# Side-chain swaps in a nanobody against the ProP effector

The target was the ProP effector of Enterobacteriaceae, or possibly a single domain of it. The site was a mostly helical surface with some adjoining loop, presenting a mixture of charged and nonpolar side chains.

Target sequence: MTKRQRKNRKRINRLVEHWPELFNREKPQPLKVEIPDDLIQAIAIRELAFSAGALRAAVASYVQSPRYYRALMAGGARYDLKGQPCGEMTPQEQKEAETRLMVLNDRQKARKPR

Starting nanobody (VHH, 124 residues): EVQLVESGGGLVQPGGSLRLSCAASGFTFSTYYMSWVRQAPGKGLEWVAVISLRSKIIDYVDSVKGRFTISRDNAKKSLYLQMNSLRAEDTAVYYCARDLFYTPPDFDGDLLVRGQGTLVTVSS

Modelled complex:
Amino acid sequence: MTKRQRKNRKRINRLVEHWPELFNREKPQPLKVEIPDDLIQAIAIRELAFSAGALRAAVASYVQSPRYYRALMAGGARYDLKGQPCGEMTPQEQKEAETRLMVLNDRQKARKPR
Amino acid sequence: EVQLVESGGGLVQPGGSLRLSCAASGFTFSTYYMSWVRQAPGKGLEWVAVISLRSKIIDYVDSVKGRFTISRDNAKKSLYLQMNSLRAEDTAVYYCARDLFYTPPDFDGDLLVRGQGTLVTVSS
Repeated sequence: MTKRQRKNRKRINRLVEHWPELFNREKPQPLKVEIPDDLIQAIAIRELAFSAGALRAAVASYVQSPRYYRALMAGGARYDLKGQPCGEMTPQEQKEAETRLMVLNDRQKARKPR
Repeated sequence: EVQLVESGGGLVQPGGSLRLSCAASGFTFSTYYMSWVRQAPGKGLEWVAVISLRSKIIDYVDSVKGRFTISRDNAKKSLYLQMNSLRAEDTAVYYCARDLFYTPPDFDGDLLVRGQGTLVTVSS
């Protein structure tokens, strides 16, 4: 496992630890569009030792992954911190997720010869 | 087609100010967090600032705090960066980026939806 993969795993695990109703490593769900606002508020209310920078990095690791893009491509609801549906994926959002997945896959082929 | 067009860059002396603008089209601007990122000559991309949908959450990289101000006008589909007290190390191409609040310091620039950039040169 690469240094980047270990870092991303740790970042995602922090999200799952604090908000297990929403974040799931194996079966991610589309997140509420304003989820970062809710996360920052929840951190403040619960007085968690979770900096804004660390939060940004953790969420980025979660949403910029092939599993997350595949979840977006599948469509359906978006979910809040309590795991409740709070909106719907649009066809445009699904298409954009497909494009991002293709970019990620193509870039990995270009960077790591086999 | 998603488009982001940056403007307002130029040559300025240390201590000077510039205001960058970004015009967005081809997507629902008000439903995306927006960021400024920059690339200094010979360096990688660096996240600079982020602003939430309704400007409720704003954050900056430490090196620009107190000097730069990000803002947005959702009605005009525009993003702004007011840069004051500019320093030589602020010299870079500045990009307007559509993304969520998750642009980390080591972010993957290929996944950013961004414009072509506007050059800011801070030199005597």

Residues are numbered sequentially along each chain, with no antibody numbering scheme applied. All structures and binding effects here were computed, and would need confirming by experiment. Each candidate was made from, and compared with, the best design up to that point, called the parent.

1. Scoring of I57→N/Y102→K placed its predicted binding below that of the starting design. The nanobody's I57, in CDR2, had rested against target D37 and I40, while Y102, in CDR3, had only grazed target R56 and A60. The candidate could not be placed reliably on the target. Losing a nonpolar partner for I40 may have mattered, but the two swaps were not separated, and neither was kept.

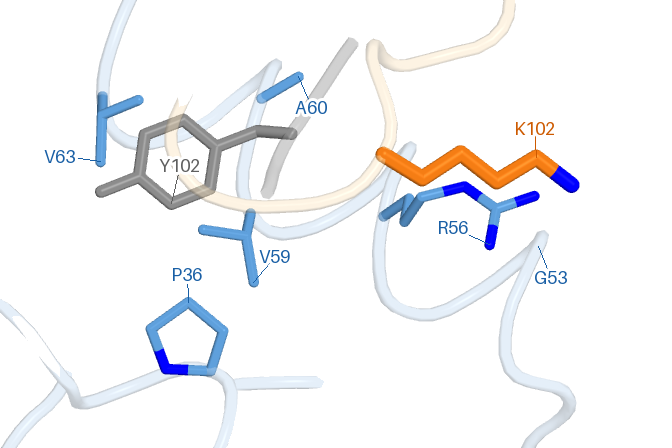
Y102→K laid onto the parent's pose, with the old side chain in gray, the new one in orange and target residues, including R56, A60 and V63, in blue. In every panel, a dashed line is a polar contact in that particular model; the description keeps to bonds found in a majority of the models.

2. The L100→P candidate's predicted grip was tighter than before, and it became the parent. This CDR3 leucine had made no lasting contact, and the proline only brushed target Q64. Next door, however, the nanobody's F101 gained contacts with target V33, I35 and V63. Proline restricts the backbone, so it probably helped by shaping the loop to seat that ring.

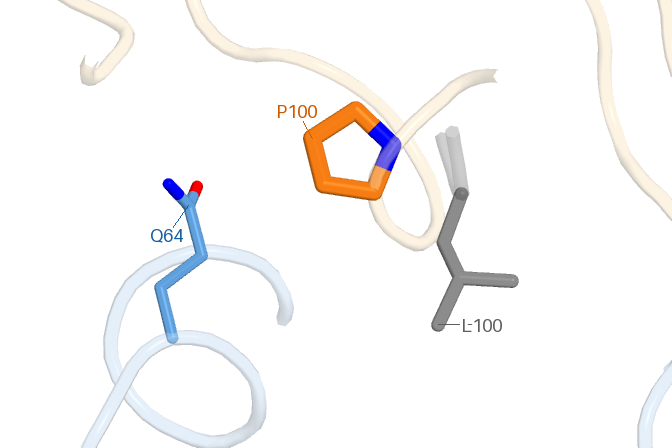
L100→P beside target Q64, with the earlier binder laid onto the candidate's pose.

3. The modelled complex with Y32→F was likely looser than the parent's. In CDR1, Y32 had formed a hydrogen bond to target E96, and with phenylalanine no dependable pose emerged. Since the two side chains differ only by a hydroxyl, that bond was the likeliest loss. Tyrosine stayed.

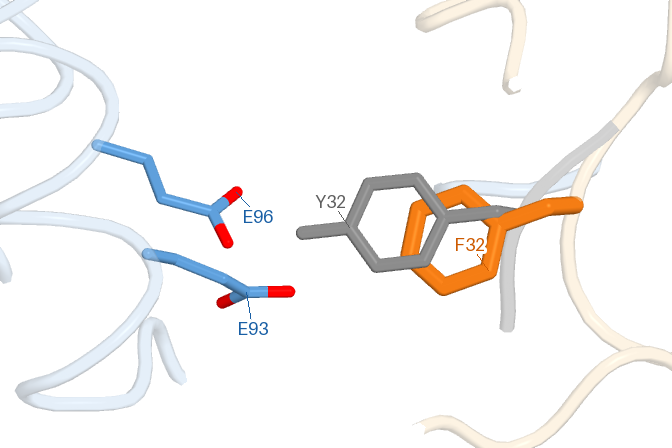
Y32→F with target E93 and E96.

4. Following L53→F, the target was predicted to be bound far worse than by the parent. The CDR2 leucine had lain against target E34, in a loop, and the candidate found no convincing placement. A rigid aromatic ring may have been too bulky for that spot, and the swap was dropped.

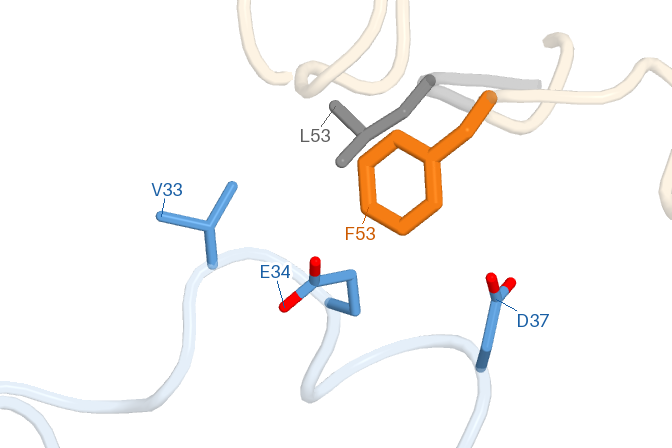
L53→F with target V33, E34 and D37.

5. T31→N/I57→L came out above the parent in predicted binding, and both swaps were carried forward. Position 31, in CDR1, skimmed target V33 before and after. In CDR2, I57 had touched target D37 and I40, whereas L57 met a more uniformly nonpolar set, P36, I40 and L55. The pose shifted, bringing the nanobody's S52 and R54 into hydrogen bonds with target D37, the latter a backbone bond. In exchange, Y33 lost its bond to D37, R54 and R98 lost salt bridges to target E34 and E96, and R54 approached the like-charged target K32. Leucine's fit was a plausible cause, though neither swap was tested alone.

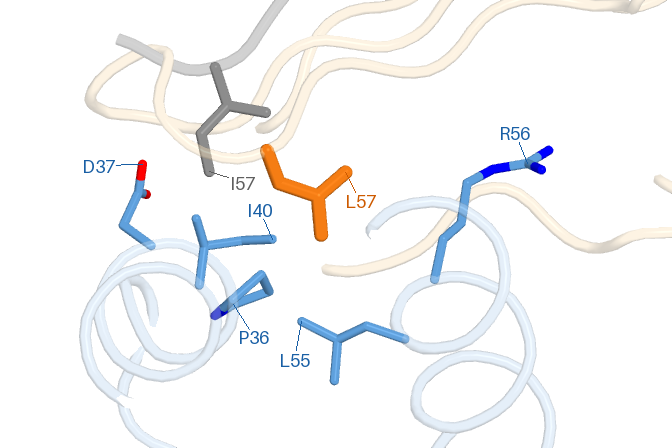
I57→L with target P36, D37, I40, L55 and R56.

6. The Y102→W candidate's computed hold was looser than the parent's. Tyrosine had sat on target A60, while the larger indole reached P36, L55 and R56. The salt bridges to target E34 and E96 returned, but the nanobody's R54 lost its packing on target D37 and a salt bridge to D38. Making room for the ring may have disturbed CDR2, and the swap was not kept.

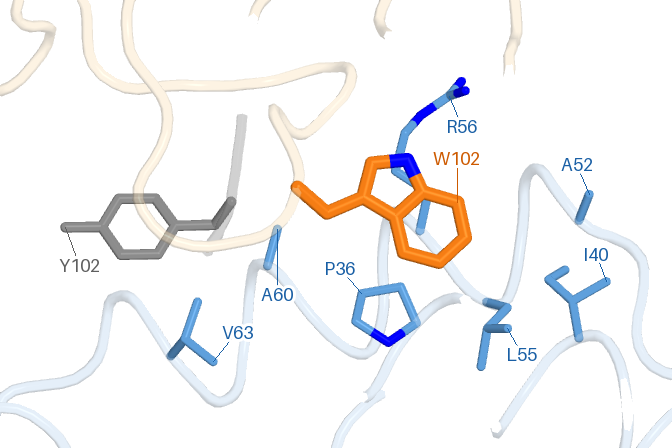
Y102→W with target residues including P36, L55, R56 and A60.

7. With S55→K, the complex was expected to be looser than with the parent. The CDR2 serine had made a backbone hydrogen bond to target D37, which the lysine scarcely reached despite its complementary charge. The nanobody's K56 and L57 also came away from target I40 and L55, respectively. The small serine, which was retained, probably suited the local shape of the loop.

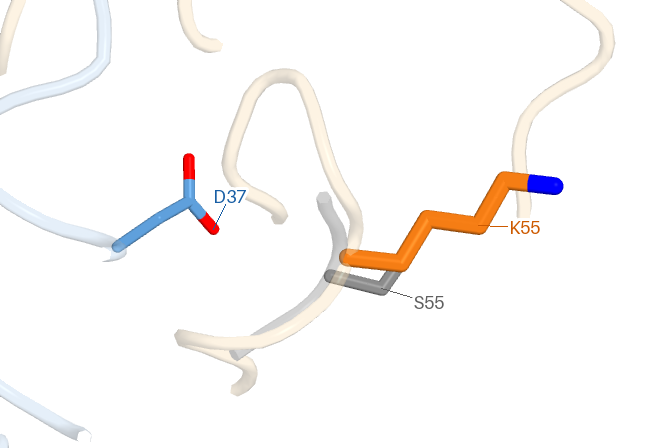
S55→K with target D37.

8. After S52→R, predicted binding was worse than the parent's. Arginine replaced this CDR2 serine's hydrogen bond to target D37 with a salt bridge, but the pose moved. The nanobody's G26, Y33 and R98 gained polar contacts with target Q92, D37 and E96, while R54 lost its backbone bond and packing with D37. The long side chain seemed to cost more in loop fit than its charge repaid, so the parent stood.

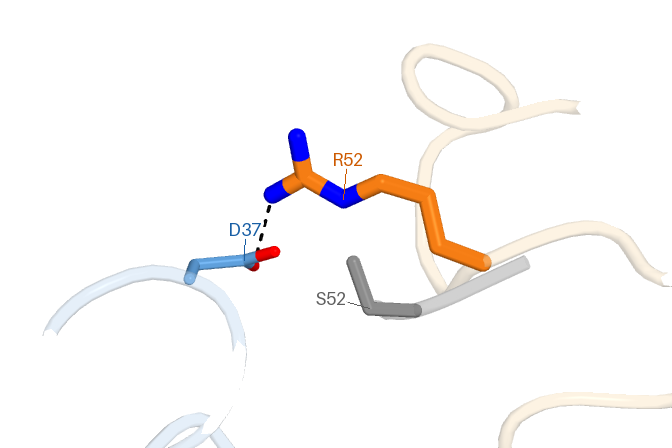
S52→R with target D37.

9. Scoring put Y102→D about level with the parent in predicted binding. The tyrosine's contact with target A60 gave way to a glancing one with Q64. The nanobody also lost the salt bridge from D59 to target R56 and the packing of P104 on target Q64. The contacts did not explain why these losses were tolerated. The parent kept its tyrosine.

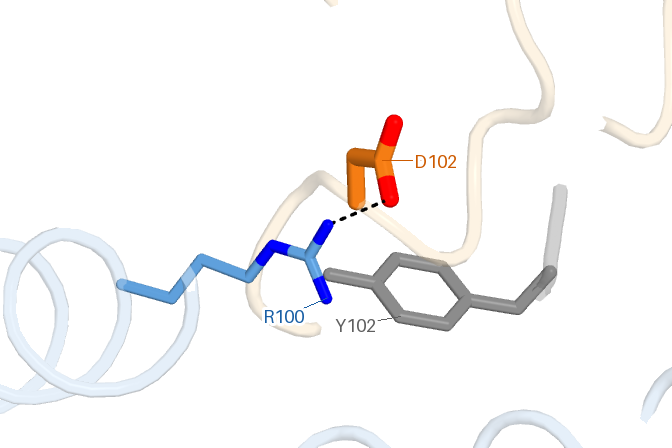
Y102→D with target R100, the earlier binder laid onto the candidate's pose.

10. The L53→W candidate's modelled grip was far looser than before. Leucine had nestled against target V33 and E34 and made a backbone hydrogen bond to D37, whereas tryptophan yielded no trustworthy pose and was discarded. Together with the phenylalanine result, this suggested too little room here for an aromatic ring.

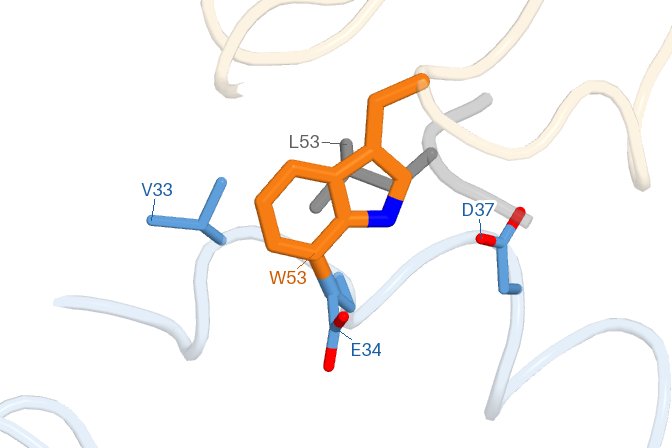
L53→W with target V33, E34 and D37.

11. The complex bearing R54→K/R98→L was predicted to be far looser than the parent's. R54, in CDR2, had engaged target D37 through packing and a backbone bond and had paired with D38, although it lay near target K32. R98, in CDR3, had been in only marginal contact with target E96. No reliable pose remained, and the damage could have come from either swap or both. Both arginines stayed.

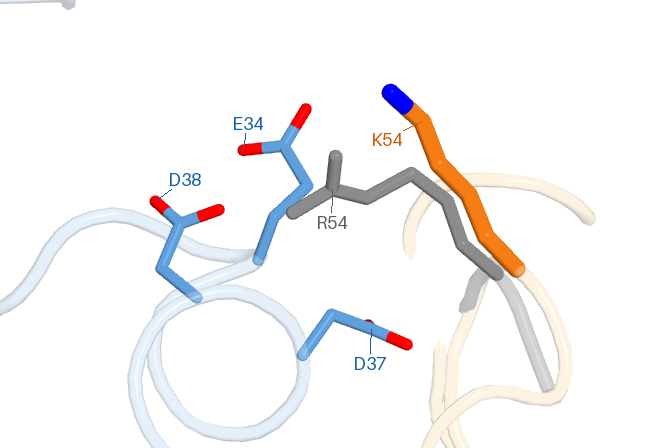
R54→K laid onto the parent's pose, with target E34, D37 and D38.

12. Following Y33→M/P104→G, the target was expected to be bound better, and this candidate became the parent. In CDR1, methionine preserved the packing on target P36 but gave up the tyrosine's hydrogen bond to the backbone of target V33. In CDR3, glycine lost the proline's contact with target Q64, while nearby D106 gained a salt bridge to target R11. The nanobody's K56 and L57 lost touch with target I40 and L55. A more flexible CDR3 might have let D106 reach its partner, but the credit could not be divided.

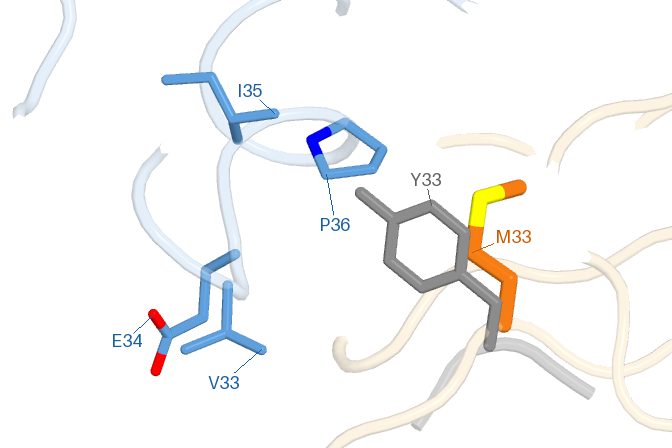
Y33→M with target V33, E34, I35 and P36.

13. D59→F fell far below the parent in computed binding. The CDR2 aspartate had formed a salt bridge with target R56, and phenylalanine instead lay against G53 and R56. The nanobody's L57 lost its own contact with that arginine, although L111 gained one with target R100. Packing was apparently a poor substitute for charge pairing, and the swap was rejected. Because candidate 9 had lost the same bridge without evident cost, the ring's bulk may also have contributed.

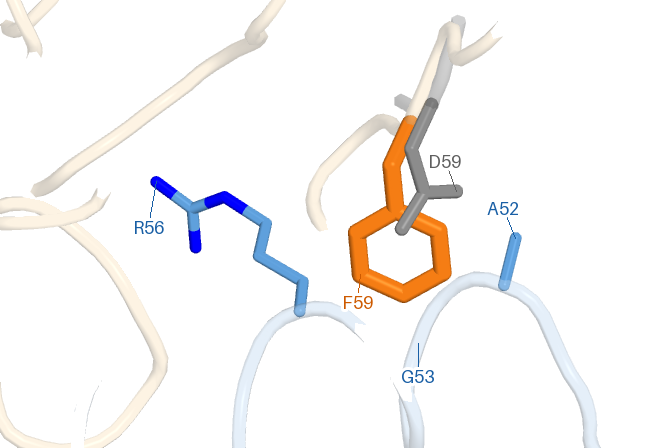
D59→F with target A52, G53 and R56.

14. The K56→R candidate's predicted grip was neither clearly tighter nor looser than before. This CDR2 position kept its backbone hydrogen bond and packing with target D37, and arginine added a contact with Q41. An interaction made through the backbone would plausibly be served by either long, basic residue. Lysine remained in the parent.

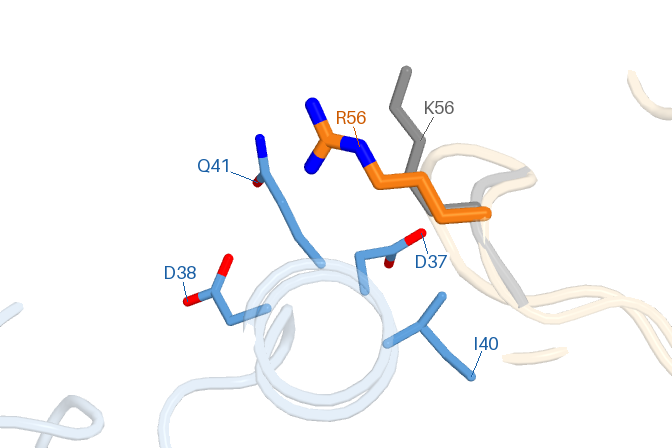
K56→R with target D37, D38, I40 and Q41.

15. The modelled complex with S52→G/L53→P was likely about as tight as the parent's, and the pair was not adopted. Glycine gave up the serine's hydrogen bond to target D37. Proline stayed against target E34 but lacked the leucine's V33 contact and backbone bond to D37, while the nanobody's L57 picked up a backbone bond to that aspartate. These CDR2 swaps could each have been neutral, or could have offset one another.

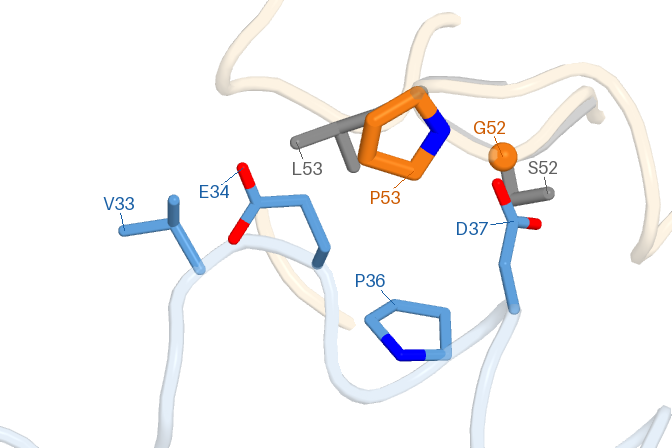
S52→G/L53→P with target V33, E34, P36 and D37.

16. With L53→P alone, the target was predicted to be bound better than by the parent, and the swap was kept. Proline again touched only target E34, giving up the leucine's V33 and D37 contacts, but in CDR3, F101 gained a contact with target I35 and Y102 one with target R56. The compact ring may have steadied CDR2 and let the rest of the interface settle. Comparison with the previous candidate implied that removing S52 had cancelled this benefit.

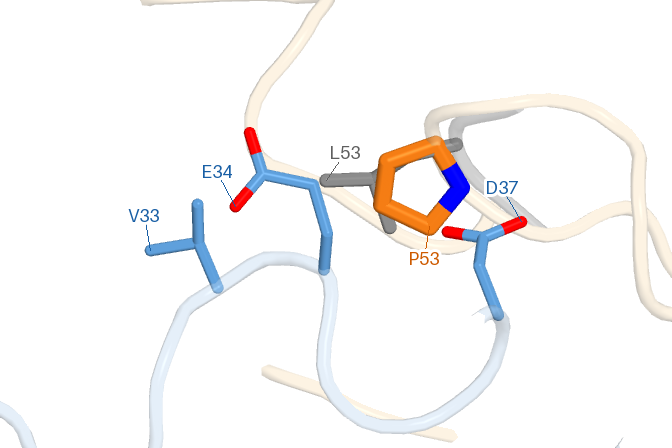
L53→P with target V33, E34 and D37.

Candidate 16 was the best design overall, with predicted binding far better than at the start and a confidently modelled interface. It carried T31→N/Y33→M/L53→P/I57→L/L100→P/P104→G.

Final sequence: EVQLVESGGGLVQPGGSLRLSCAASGFTFSNYMMSWVRQAPGKGLEWVAVISPRSKLIDYVDSVKGRFTISRDNAKKSLYLQMNSLRAEDTAVYYCARDPFYTGPDFDGDLLVRGQGTLVTVSS

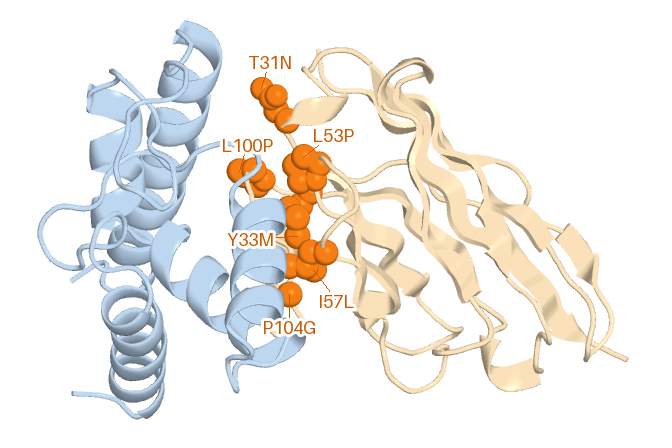
The whole final complex, with the target in pale blue, the nanobody in pale orange and the side chains that differ from the start as orange spheres.

Taken together, the predictions favored a CDR2 fitted closely around target D37, with a serine hydroxyl at nanobody position 52 and backbone hydrogen bonds at 54 to 56. Beside this they favored nonpolar cover, with M33 on target P36, L57 on target I40, and F101 among target L31, I35, P36, V59 and V63. Prolines at 53 and 100 each improved predicted binding with little contact of their own, probably through loop shape.

Around that core, the models preferred a tyrosine at nanobody position 32 and an aspartate at 59, facing target R56. Further salt bridges joined R98, D106 and D108 to target E96, R11 and R107, though none of these three was swapped on its own. The predictions argued against aromatic rings at 53 or 59, tryptophan at 102, long basic side chains at 52 or 55, and replacing R54 and R98 together. On this surface, they generally rewarded loop fit over added bulk or charge.